# Reading a Binder Interface One Replacement at a Time

The target is the glycine cleavage system transcriptional repressor from Gallaecimonas, possibly one domain of it.

Target sequence: MSQFLVVTAVGEDRPGIVNELVKLASACHCNIVDSRMAILGNEFTLIMLISGDWNAVARLESQMPMLARDHNLLTMMKRTGHHEAANYAHRLELQAVTPDRPGVISQVTQFLAERQVNISALSASTEDDQLHLAIRINLPDGTDLGEFETALAPLCNAAALDVKLSHLTPLTEIRHKE
Starting binder, 64 residues: MPRQLTIEEVKAQIQREWERAVEKYGDDPEALVEFHWSRVIPVLARYIDTGGKVRIVVSSSSFR

Predicted structure:
Amino acid sequence: MSQFLVVTAVGEDRPGIVNELVKLASACHCNIVDSRMAILGNEFTLIMLISGDWNAVARLESQMPMLARDHNLLTMMKRTGHHEAANYAHRLELQAVTPDRPGVISQVTQFLAERQVNISALSASTEDDQLHLAIRINLPDGTDLGEFETALAPLCNAAALDVKLSHLTPLTEIRHKE
Amino acid sequence: MPRQLTIEEVKAQIQREWERAVEKYGDDPEALVEFHWSRVIPVLARYIDTGGKVRIVVSSSSFR
């Protein structure tokens, strides 16, 4: 089953940086469907549309932050939700507000990746020394929401996260009507 | 003399355009690319207009 990932990057144009991004995608067994770039003096901006199976895209998403950090890139990614109709029990938004400190986002994405939870969107911003994190996730078909929330609780306690989950679809309204 | 737009201002604007593009087309990957890039081009134009240097490199549509 194909998934799509849109990646945009902005950063310093160092020799071979675009080629390293392309090599990473290929090494993860992803296909680059479209790319567009501009060079801005010593900087660049790039947007890529990437396809691959679920494991390939997940691997690329997990490795991109390290490449970005090593090359001082600002990267932003969006995995599309073309899978939400077929195989997902719940479409949720995980919202967290926490003191801005290193590793919080990666702890959350690591927890999700270990449980093979699809991440369809991630946004993060800092306001008044607080990190505001919003992650859209798709739980696999057959996943019990209560069990997922129970598994999430140790992470929230350990990382001091104030986490709220909310549904993104009207499926919950249909269930309650019955 | 027009004030040169800083690269940090360009980066910030590109990030804002991405956020808008995701809000509008986050579930449609082809539309997301098209919308985001269409919003980036005016930012690059302003950067050029204020003395910045830009070179647009032609996109690759497939590696298969």
């Amino acid at each position: 089953m194909s998934q799509f990932l849109v990646v945009t990057a902005v950063g310093e144009d160092r020799p071979g940086i675009v080629n390293e991004l392309v090599k990473l995608a290929s090494a993860c067994h992803c296909n680059i469907v479209d790319s567009r770039m501009a060079i801005l003096g010593n900087e660049f901006t790039l947007i890529m549309l990437i396809s691959g199976d679920w494991n390939a895209v997940a691997r690329l998403e997990s490795q991109m932050p390290m490449l970005a950090r090593d090359h001082n890139l600002l990267t932003m990614m969006k995995r599309t939700g073309h899978h939400e109709a077929a195989n997902y029990a719940h479409r949720l938004e995980l919202q967290a507000v926490t003191p801005d400190r290193p590793g919080v986002i990666s702890q959350v994405t690591q927890f999700l990746a270990e449980r093979q939870v699809n991440i369809s969107a991630l946004s993060a911003s800092t306001e008044d020394d607080q990190l505001h994190l919003a992650i859209r996730i798709n739980l696999p078909d057959g996943t019990d929401l209560g069990e997922f929330e129970t598994a999430l609780a140790p992470l929230c306690n350990a990382a001091a996260l104030d986490v709220k989950l909310s549904h993104l679809t009207p499926l919950t309204e249909i269930r309650h009507k019955e | 003399m027009p004030r040169q737009l800083t690269i940090e201002e360009v980066k910030a604007q590109i990030q804002r355009e991405w956020e808008r593009a995701v809000e509008k087309y986050g579930d449609d990957p082809e539309a997301l690319v098209e919308f985001h890039w269409s919003r980036v081009i005016p930012v690059l134009a302003r950067y050029i207009d204020t003395g910045g240097k830009v070179r647009i490199v032609v996109s690759s549509s497939s590696f298969r």

Every structure and binding result here is calculated by a model; none has been measured in a laboratory.

## 1. Helix 1, first strand and tail

What happens to the starting design with I14->G + V57->F + S59->G + F63->D?

Result: predicted binding is greatly reduced, and the starting design remains the current lead. Before, I14 on helix 1 rests against target T45, V57 pairs backbone to backbone with target M37, S59 touches target R36, and F63 covers target V22 and I32. Afterwards the model finds no reliable placement. Charged D63 probably suits that nonpolar patch poorly, but the four effects cannot be separated.

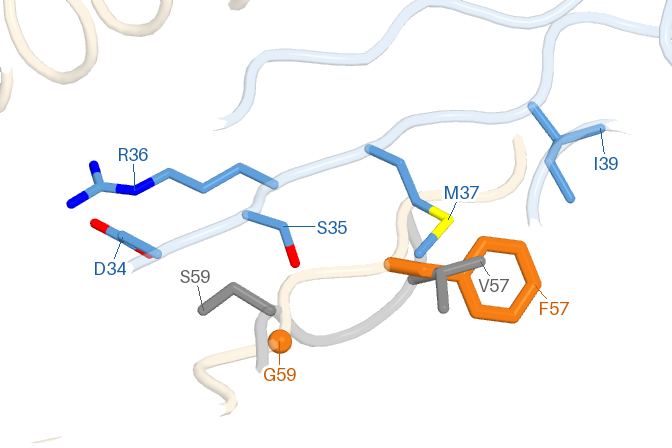
V57->F and S59->G laid onto the earlier pose, with the old side chains gray, the new ones orange and target D34, S35, R36, M37 and I39 blue. Only one of the repeated predictions is pictured each time, with dashes for its possible hydrogen bonds; some don't hold up in repeat predictions, and the text doesn't count them.

## 2. Three positions on helix 2

How does the current lead respond to E30->R + L32->Y + E34->D?

Result: predicted binding is greatly reduced, so nothing is carried forward. In the lead, E30 only grazes target L49, L32 sits against target V6 and K78, and E34 forms a salt bridge with target R36 despite lying near the like-charged target D34. The variant has no dependable pose. The bulkier, more polar Y32 may fit poorly where L32 sat, though its companions could matter as much.

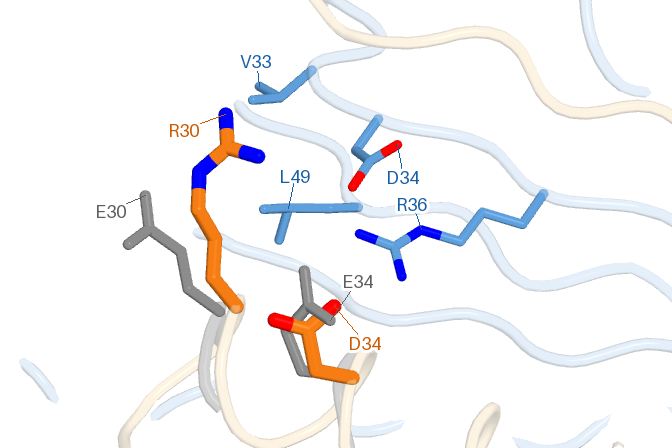
E30->R and E34->D laid onto the earlier pose, with target V33, D34, R36 and L49.

## 3. The start of helix 2 and a strand end

What do P29->S + E30->N + V58->G do together?

Result: predicted binding is improved, and this design becomes the current lead. P29 touches target F4 and T80; S29 touches L49 and T80 instead. The N30 side chain hydrogen-bonds to the backbone of target E84, where E30 merely grazed L49. G58 gains a backbone pairing with target S120, and unchanged D27 gains one with target G81. The added hydrogen bonds plausibly help, but credit belongs to the group.

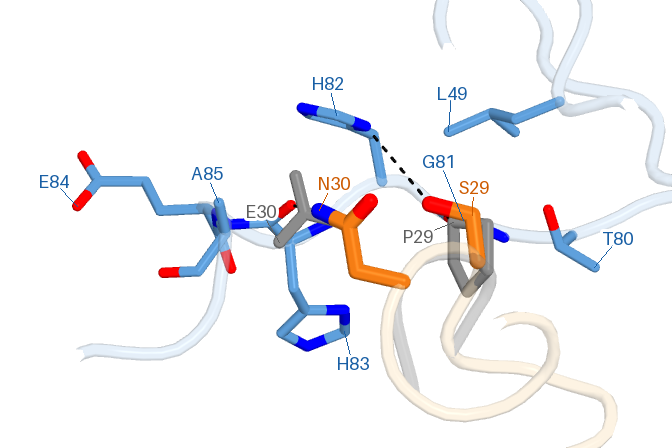
P29->S and E30->N, with the old binder laid onto the new pose and target L49, T80, G81, H82, H83, E84 and A85.

## 4. Charge on helix 2

Can the current lead accept E34->K + R55->V + F63->L?

Result: predicted binding is reduced, and the lead stands. E34 now bonds with target Y88 and N118 as well as R36; K34 keeps only Y88. V55 loses the strand's backbone pairing with target I39 and just grazes L122, while L63 gives up F63's contact with target R175. I14 gains contact with target V10. One likely contributor is lysine's positive charge, which cannot form a salt bridge with positive R36.

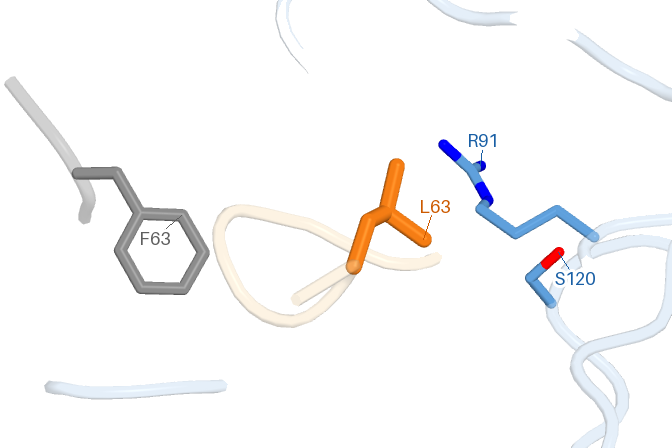
F63->L, with the old binder laid onto the new pose and target R91 and S120.

## 5. A smaller side chain on helix 2

What follows from G26->R + V33->A + F63->M?

Result: predicted binding is reduced, and the lead is kept. In the loop before helix 2, R26 grazes target K78, R79 and T80 just as G26 did. A33 keeps contact with target I47 but loses V6, M63 loses R175, and unchanged S29 loses L49. Alanine is smaller than valine and probably covers less nonpolar surface, although M63 may share the blame.

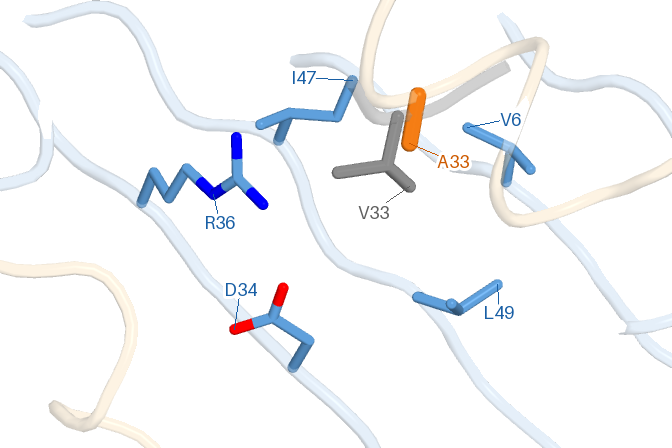
V33->A, with target V6, D34, R36, I47 and L49.

## 6. Helix 2 and the first strand

Does the current lead hold up under L32->A + R55->L + S59->Q?

Result: predicted binding is greatly reduced, and the lead is unchanged. L32 covers target V6 and K78, R55 pairs through its backbone with target I39, and S59 lightly touches target D34 and S35. With all three replaced, the model cannot settle on a pose. A32 offers less nonpolar surface than leucine, a plausible but unisolated part of the loss.

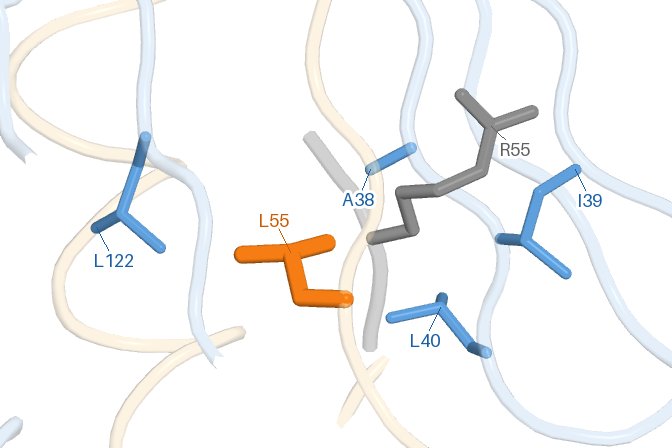
R55->L, with target A38, I39, L40 and L122.

## 7. Helix 1 and the strand

How does V10->Y + Q15->E + V57->I fare?

Result: predicted binding is reduced, so the lead stays. Y10 gains contact with target V10 and a hydrogen bond to T45, while E15 keeps M76 and adds L74. I57 moves its backbone pairing from target M37 to L122 and also touches A38. I14 trades T45 for V10, and H36 gains contact and a hydrogen bond with T8. Against these gains, K11 loses its salt bridge with target E43, and N30 loses E84. The broken charge pair may contribute.

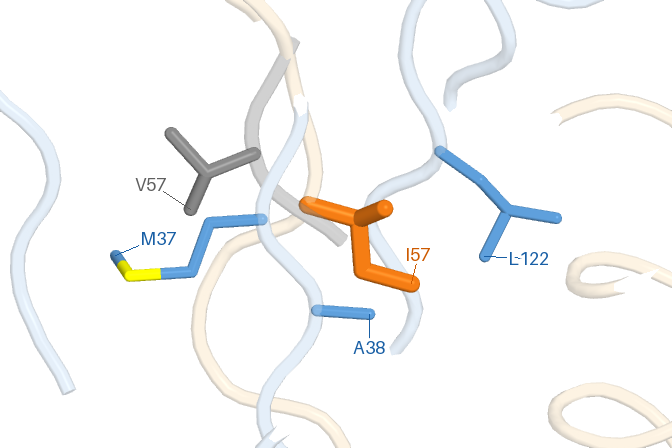
V57->I, with target M37, A38 and L122.

## 8. Large side chains on both helices

What do K11->I + W18->Y + N30->L + H36->F do?

Result: predicted binding is greatly reduced, and the lead holds. I11 still touches target V10 but cannot form K11's salt bridge with E43. Y18 retains T8 and M76 while losing V6, M77 and K78. L30 swaps its hydrogen bond to E84 for contact with H83 and A86; F36 keeps I47. Elsewhere, L32 loses K78, V33 loses V6, and L44 gains A38. Tyrosine's smaller aromatic surface probably covers less than tryptophan's.

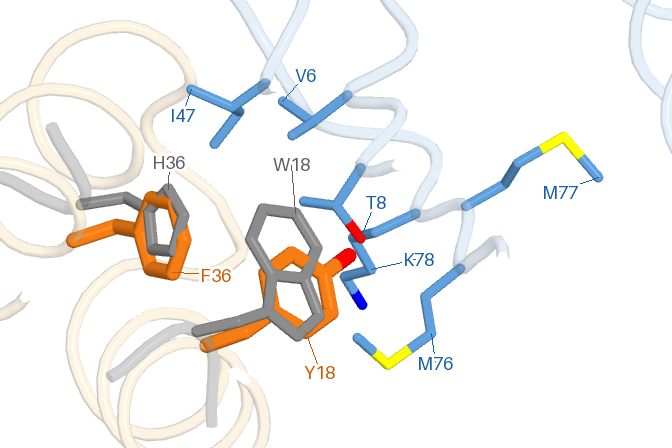
W18->Y and H36->F, with target V6, T8, I47, M76, M77 and K78.

## 9. A shorter acid and a buried charge

What is the effect of E34->D + I41->E + V57->I + S62->H?

Result: predicted binding is reduced, and the lead remains. D34 preserves the salt bridge with target R36 but loses Y88 and N118. On helix 2, E41 keeps I119 and loses T109. I57 retains its backbone pairing with M37 and adds side-chain contact there, while H62 loses light touches on N31, I32 and V33. W37 gains T45, and R46's backbone bonds with S106. Glutamate's charge probably suits nonpolar I119 less well than isoleucine.

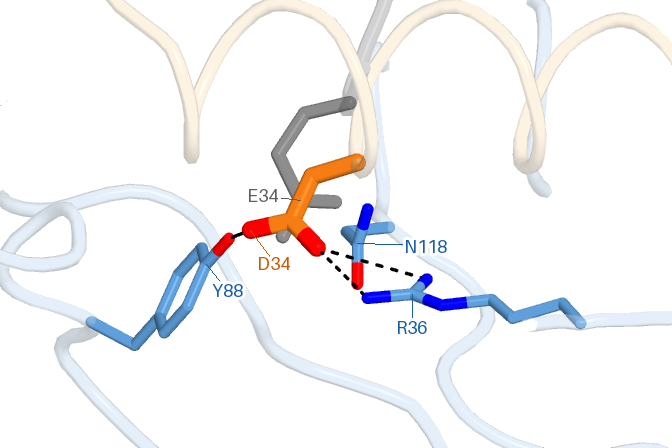
E34->D, with target R36, Y88 and N118.

## 10. Tyrosine in place of an acid

Can the lead accommodate Q15->E + E34->Y + I41->M?

Result: predicted binding is greatly reduced, and the lead is retained. E15 again keeps M76 and adds L74. Y34 touches target N118 but loses the bonds to R36 and Y88. M41 only grazes T109 and no longer reaches I119, while unchanged I48 loses I105. Uncharged tyrosine cannot replace the salt bridge with R36, a likely but unisolated factor.

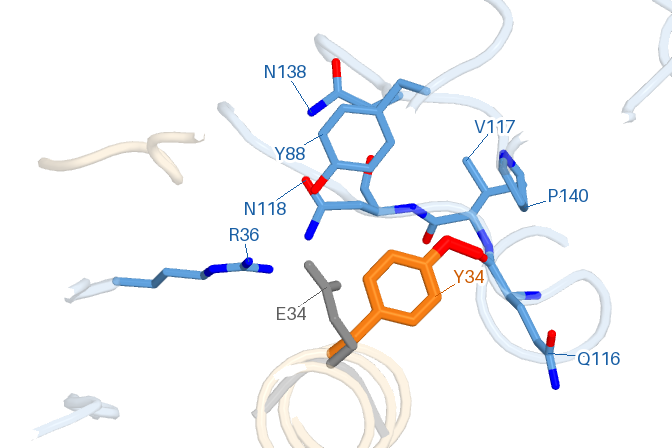
E34->Y, with target R36, Y88, Q116, V117, N118, N138 and P140.

## 11. A charge reversal and a new aromatic

What happens with K11->E + I56->L + S62->F?

Result: predicted binding is reduced, leaving the lead in place. E11 still touches target V10 but now lies near like-charged E43. L56 loses I56's contacts with A121 and L122, including a backbone pairing with L122. F62 gains V18 and M37. The whole pose shifts: I14 gains V10 and W37 gains T45, while V54 loses L40 and V57 loses its pairing with M37. Repulsion at E43 is one plausible cost.

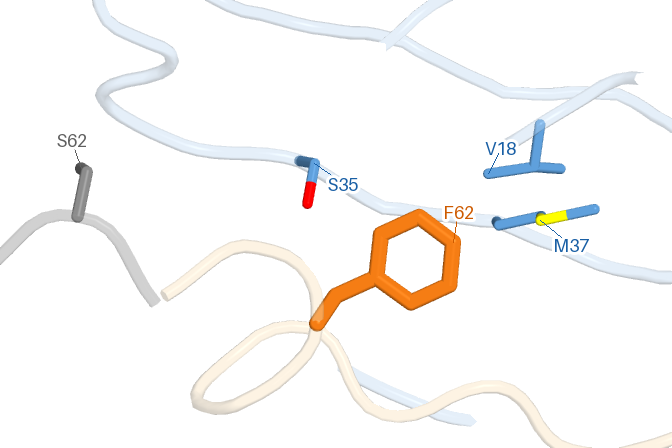
S62->F, with the old binder laid onto the new pose and target V18, S35 and M37.

## 12. Loop, helix and strand together

How does the lead respond to N30->H + A45->Y + I56->L + G58->A?

Result: predicted binding is reduced, and the lead continues. H30 touches target L49 but loses the bond to E84. Y45 keeps I105 and exchanges T109 for S106 and L122. L56 contacts A38 instead of A121 and L122, and A58 loses the pairing with S120. I48 loses I105; W37 gains T45. Losing backbone hydrogen bonds at both 56 and 58 may weaken the strand's hold.

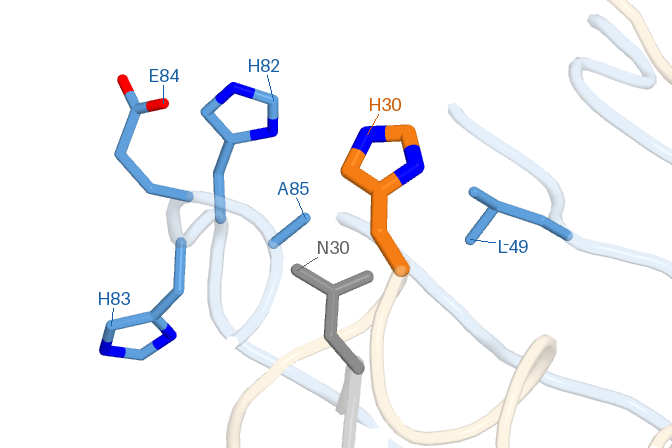
N30->H, with target L49, H82, H83, E84 and A85.

## 13. An acid beside the target's loop

What do N30->E + I56->L + V57->S + S62->F change?

Result: predicted binding is essentially unchanged, so the lead is not replaced. E30 touches target H83 but sits near like-charged D34 and loses the bond to E84. L56 only grazes S125, S57 has no steady contact, and F62 grazes S35. The pose shifts, bringing I14 to V10 and W37 to T45. These contacts do not clearly explain why the prediction holds level despite the lost strand pairings.

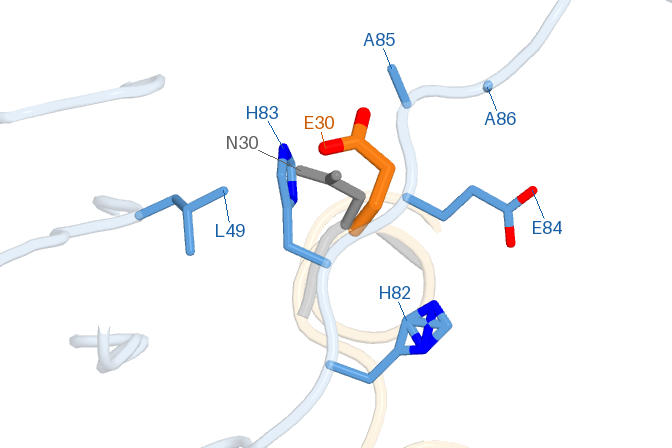
N30->E, with target L49, H82, H83, E84, A85 and A86.

## 14. Proline returns to helix 2

Does the lead gain or lose with P2->R + S29->P + N30->E + S62->F?

Result: predicted binding is reduced, and the lead stays. Position 2 has no steady target contact before or after. P29 contacts F4, T80 and H83 rather than L49 and T80. E30 touches H83 and A85 without N30's bond to E84, F62 finds no steady contact, and D27 loses its pairing with G81. Fewer hydrogen bonds to the target's polar loop may contribute.

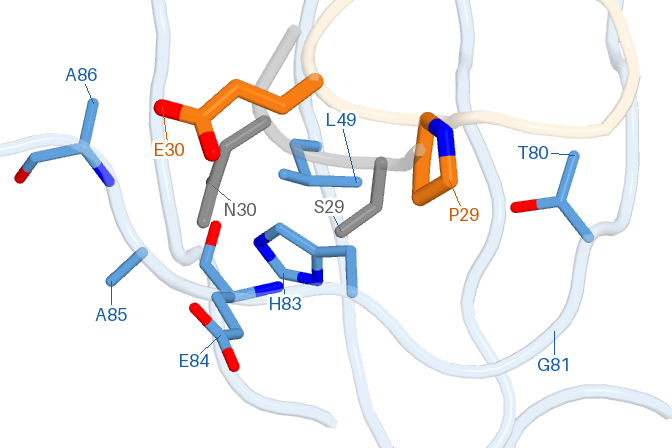
S29->P and N30->E, with target L49, T80, G81, H83, E84, A85 and A86.

## 15. Four changes across helix 2 and the strand

What does E34->D + H36->F + P42->R + R55->K do?

Result: predicted binding is improved, and all four replacements enter the current lead. D34 keeps R36 and Y88, with its backbone now bonding to N118. F36 holds I47 and adds T8. R42 hydrogen-bonds to Q110 and touches A113, where P42 only grazed T109. K55 preserves the backbone pairing with I39. V10 gains L40, but I14 loses T45, N30 loses E84 and A45 loses I105. Arginine's long polar side chain plausibly helps at 42; no single replacement is isolated.

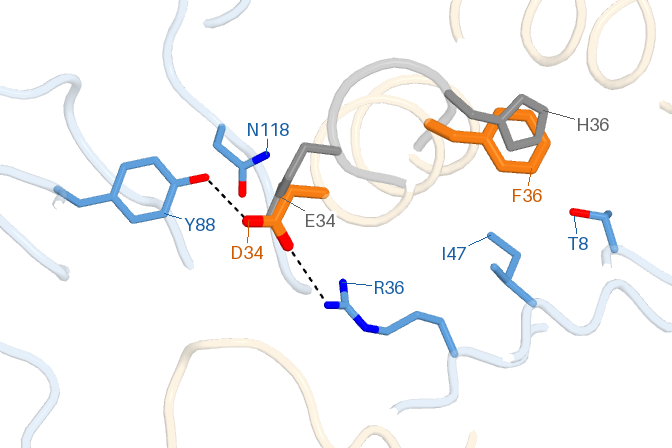
E34->D and H36->F, with target T8, R36, I47, Y88 and N118.

## 16. Loop polarity and the last residue

How does the current lead take D28->N + R46->L + R64->Y?

Result: predicted binding is essentially unchanged, and the lead remains. N28 swaps contact with target H83 for a hydrogen bond to E84. L46 grazes S106 as R46 did, and Y64 loses a slight touch on E173. D27 gains a backbone pairing with H82; S29 moves its pairing from G81 to H82 and gains T80. N30 loses its bond to H83's backbone and its contact with A85. These gains and losses may roughly offset one another.

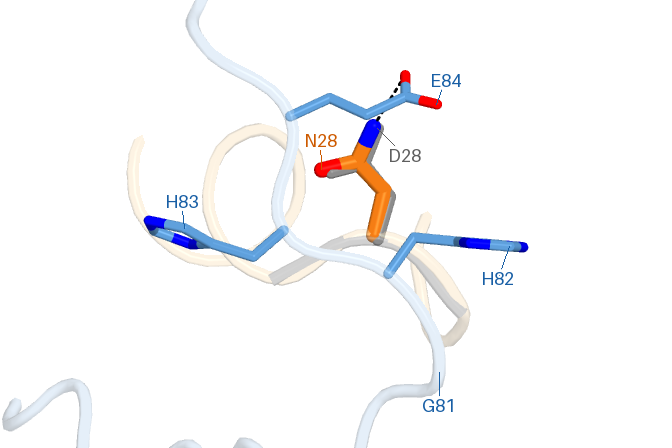
D28->N, with target G81, H82, H83 and E84.

## 17. Changes at the margins

What happens with Q13->M + L44->V + R64->Q?

Result: predicted binding is improved, and the trio joins the current lead. Position 13 has no steady target contact in either version. V44 still covers target L40, while Q64 loses R64's faint touch on E173. Unchanged residues gain contacts: I14 with T45, S59 with R36, and S62 through a backbone pairing with V33. The replaced side chains' own contacts do not explain the improvement.

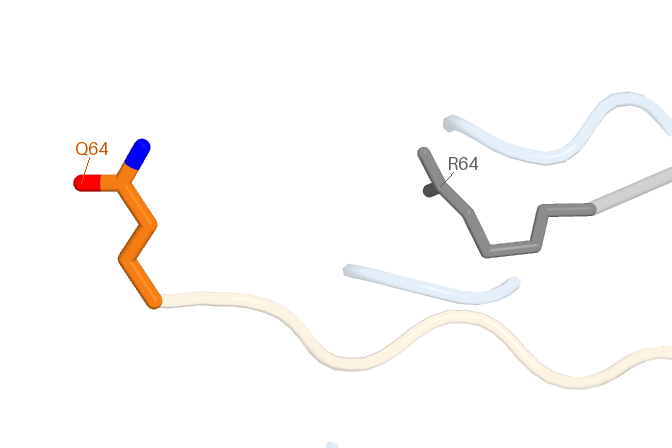
R64->Q, with the old binder laid onto the new pose and no target residue close enough to be drawn.

## The best design

The design from step 17 is the best overall, and its predicted binding is far better than the starting design's.

Final binder: MPRQLTIEEVKAMIQREWERAVEKYGDDSNALVDFFWSRVIRVVARYIDTGGKVKIVGSSSSFQ

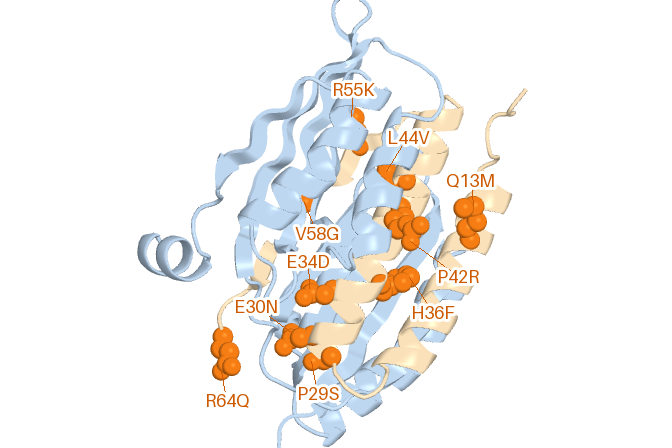
The whole final complex, with the target pale blue, the binder pale orange and side chains that differ from the start shown as orange spheres.

## What this target wants from a binder

The predictions favor a nonpolar face on helix 2: L32 and V33 against target V6 and I47, W37 along R36 to A38, and I41 against I119 to L122. Smaller or polar substitutes at 32, 33 and 41 appear only in weaker designs. On helix 1, W18 covers a broad patch, while K11 pairs with E43; losing that positive charge accompanies weaker predictions.

Position 34 favors an acid facing R36. Aspartate appears in both losing and winning groups, so its advantage over glutamate is unsettled, while lysine and tyrosine appear only in losing ones. At 30, asparagine can bond with the polar loop around H83 and E84; glutamate gives mixed results. At 42, arginine reaches Q110. Phenylalanine at 36 also appears in both a losing and a winning group.

Along the strand, keep the backbone pairings with I39 and M37. Lysine works at 55, while valine and leucine there accompany losses. Leucine at 56 never accompanies an improvement. Avoid misplaced charge and undersized side chains at the nonpolar core, but hold each lesson loosely: every step combines several replacements, so none proves a single residue's effect.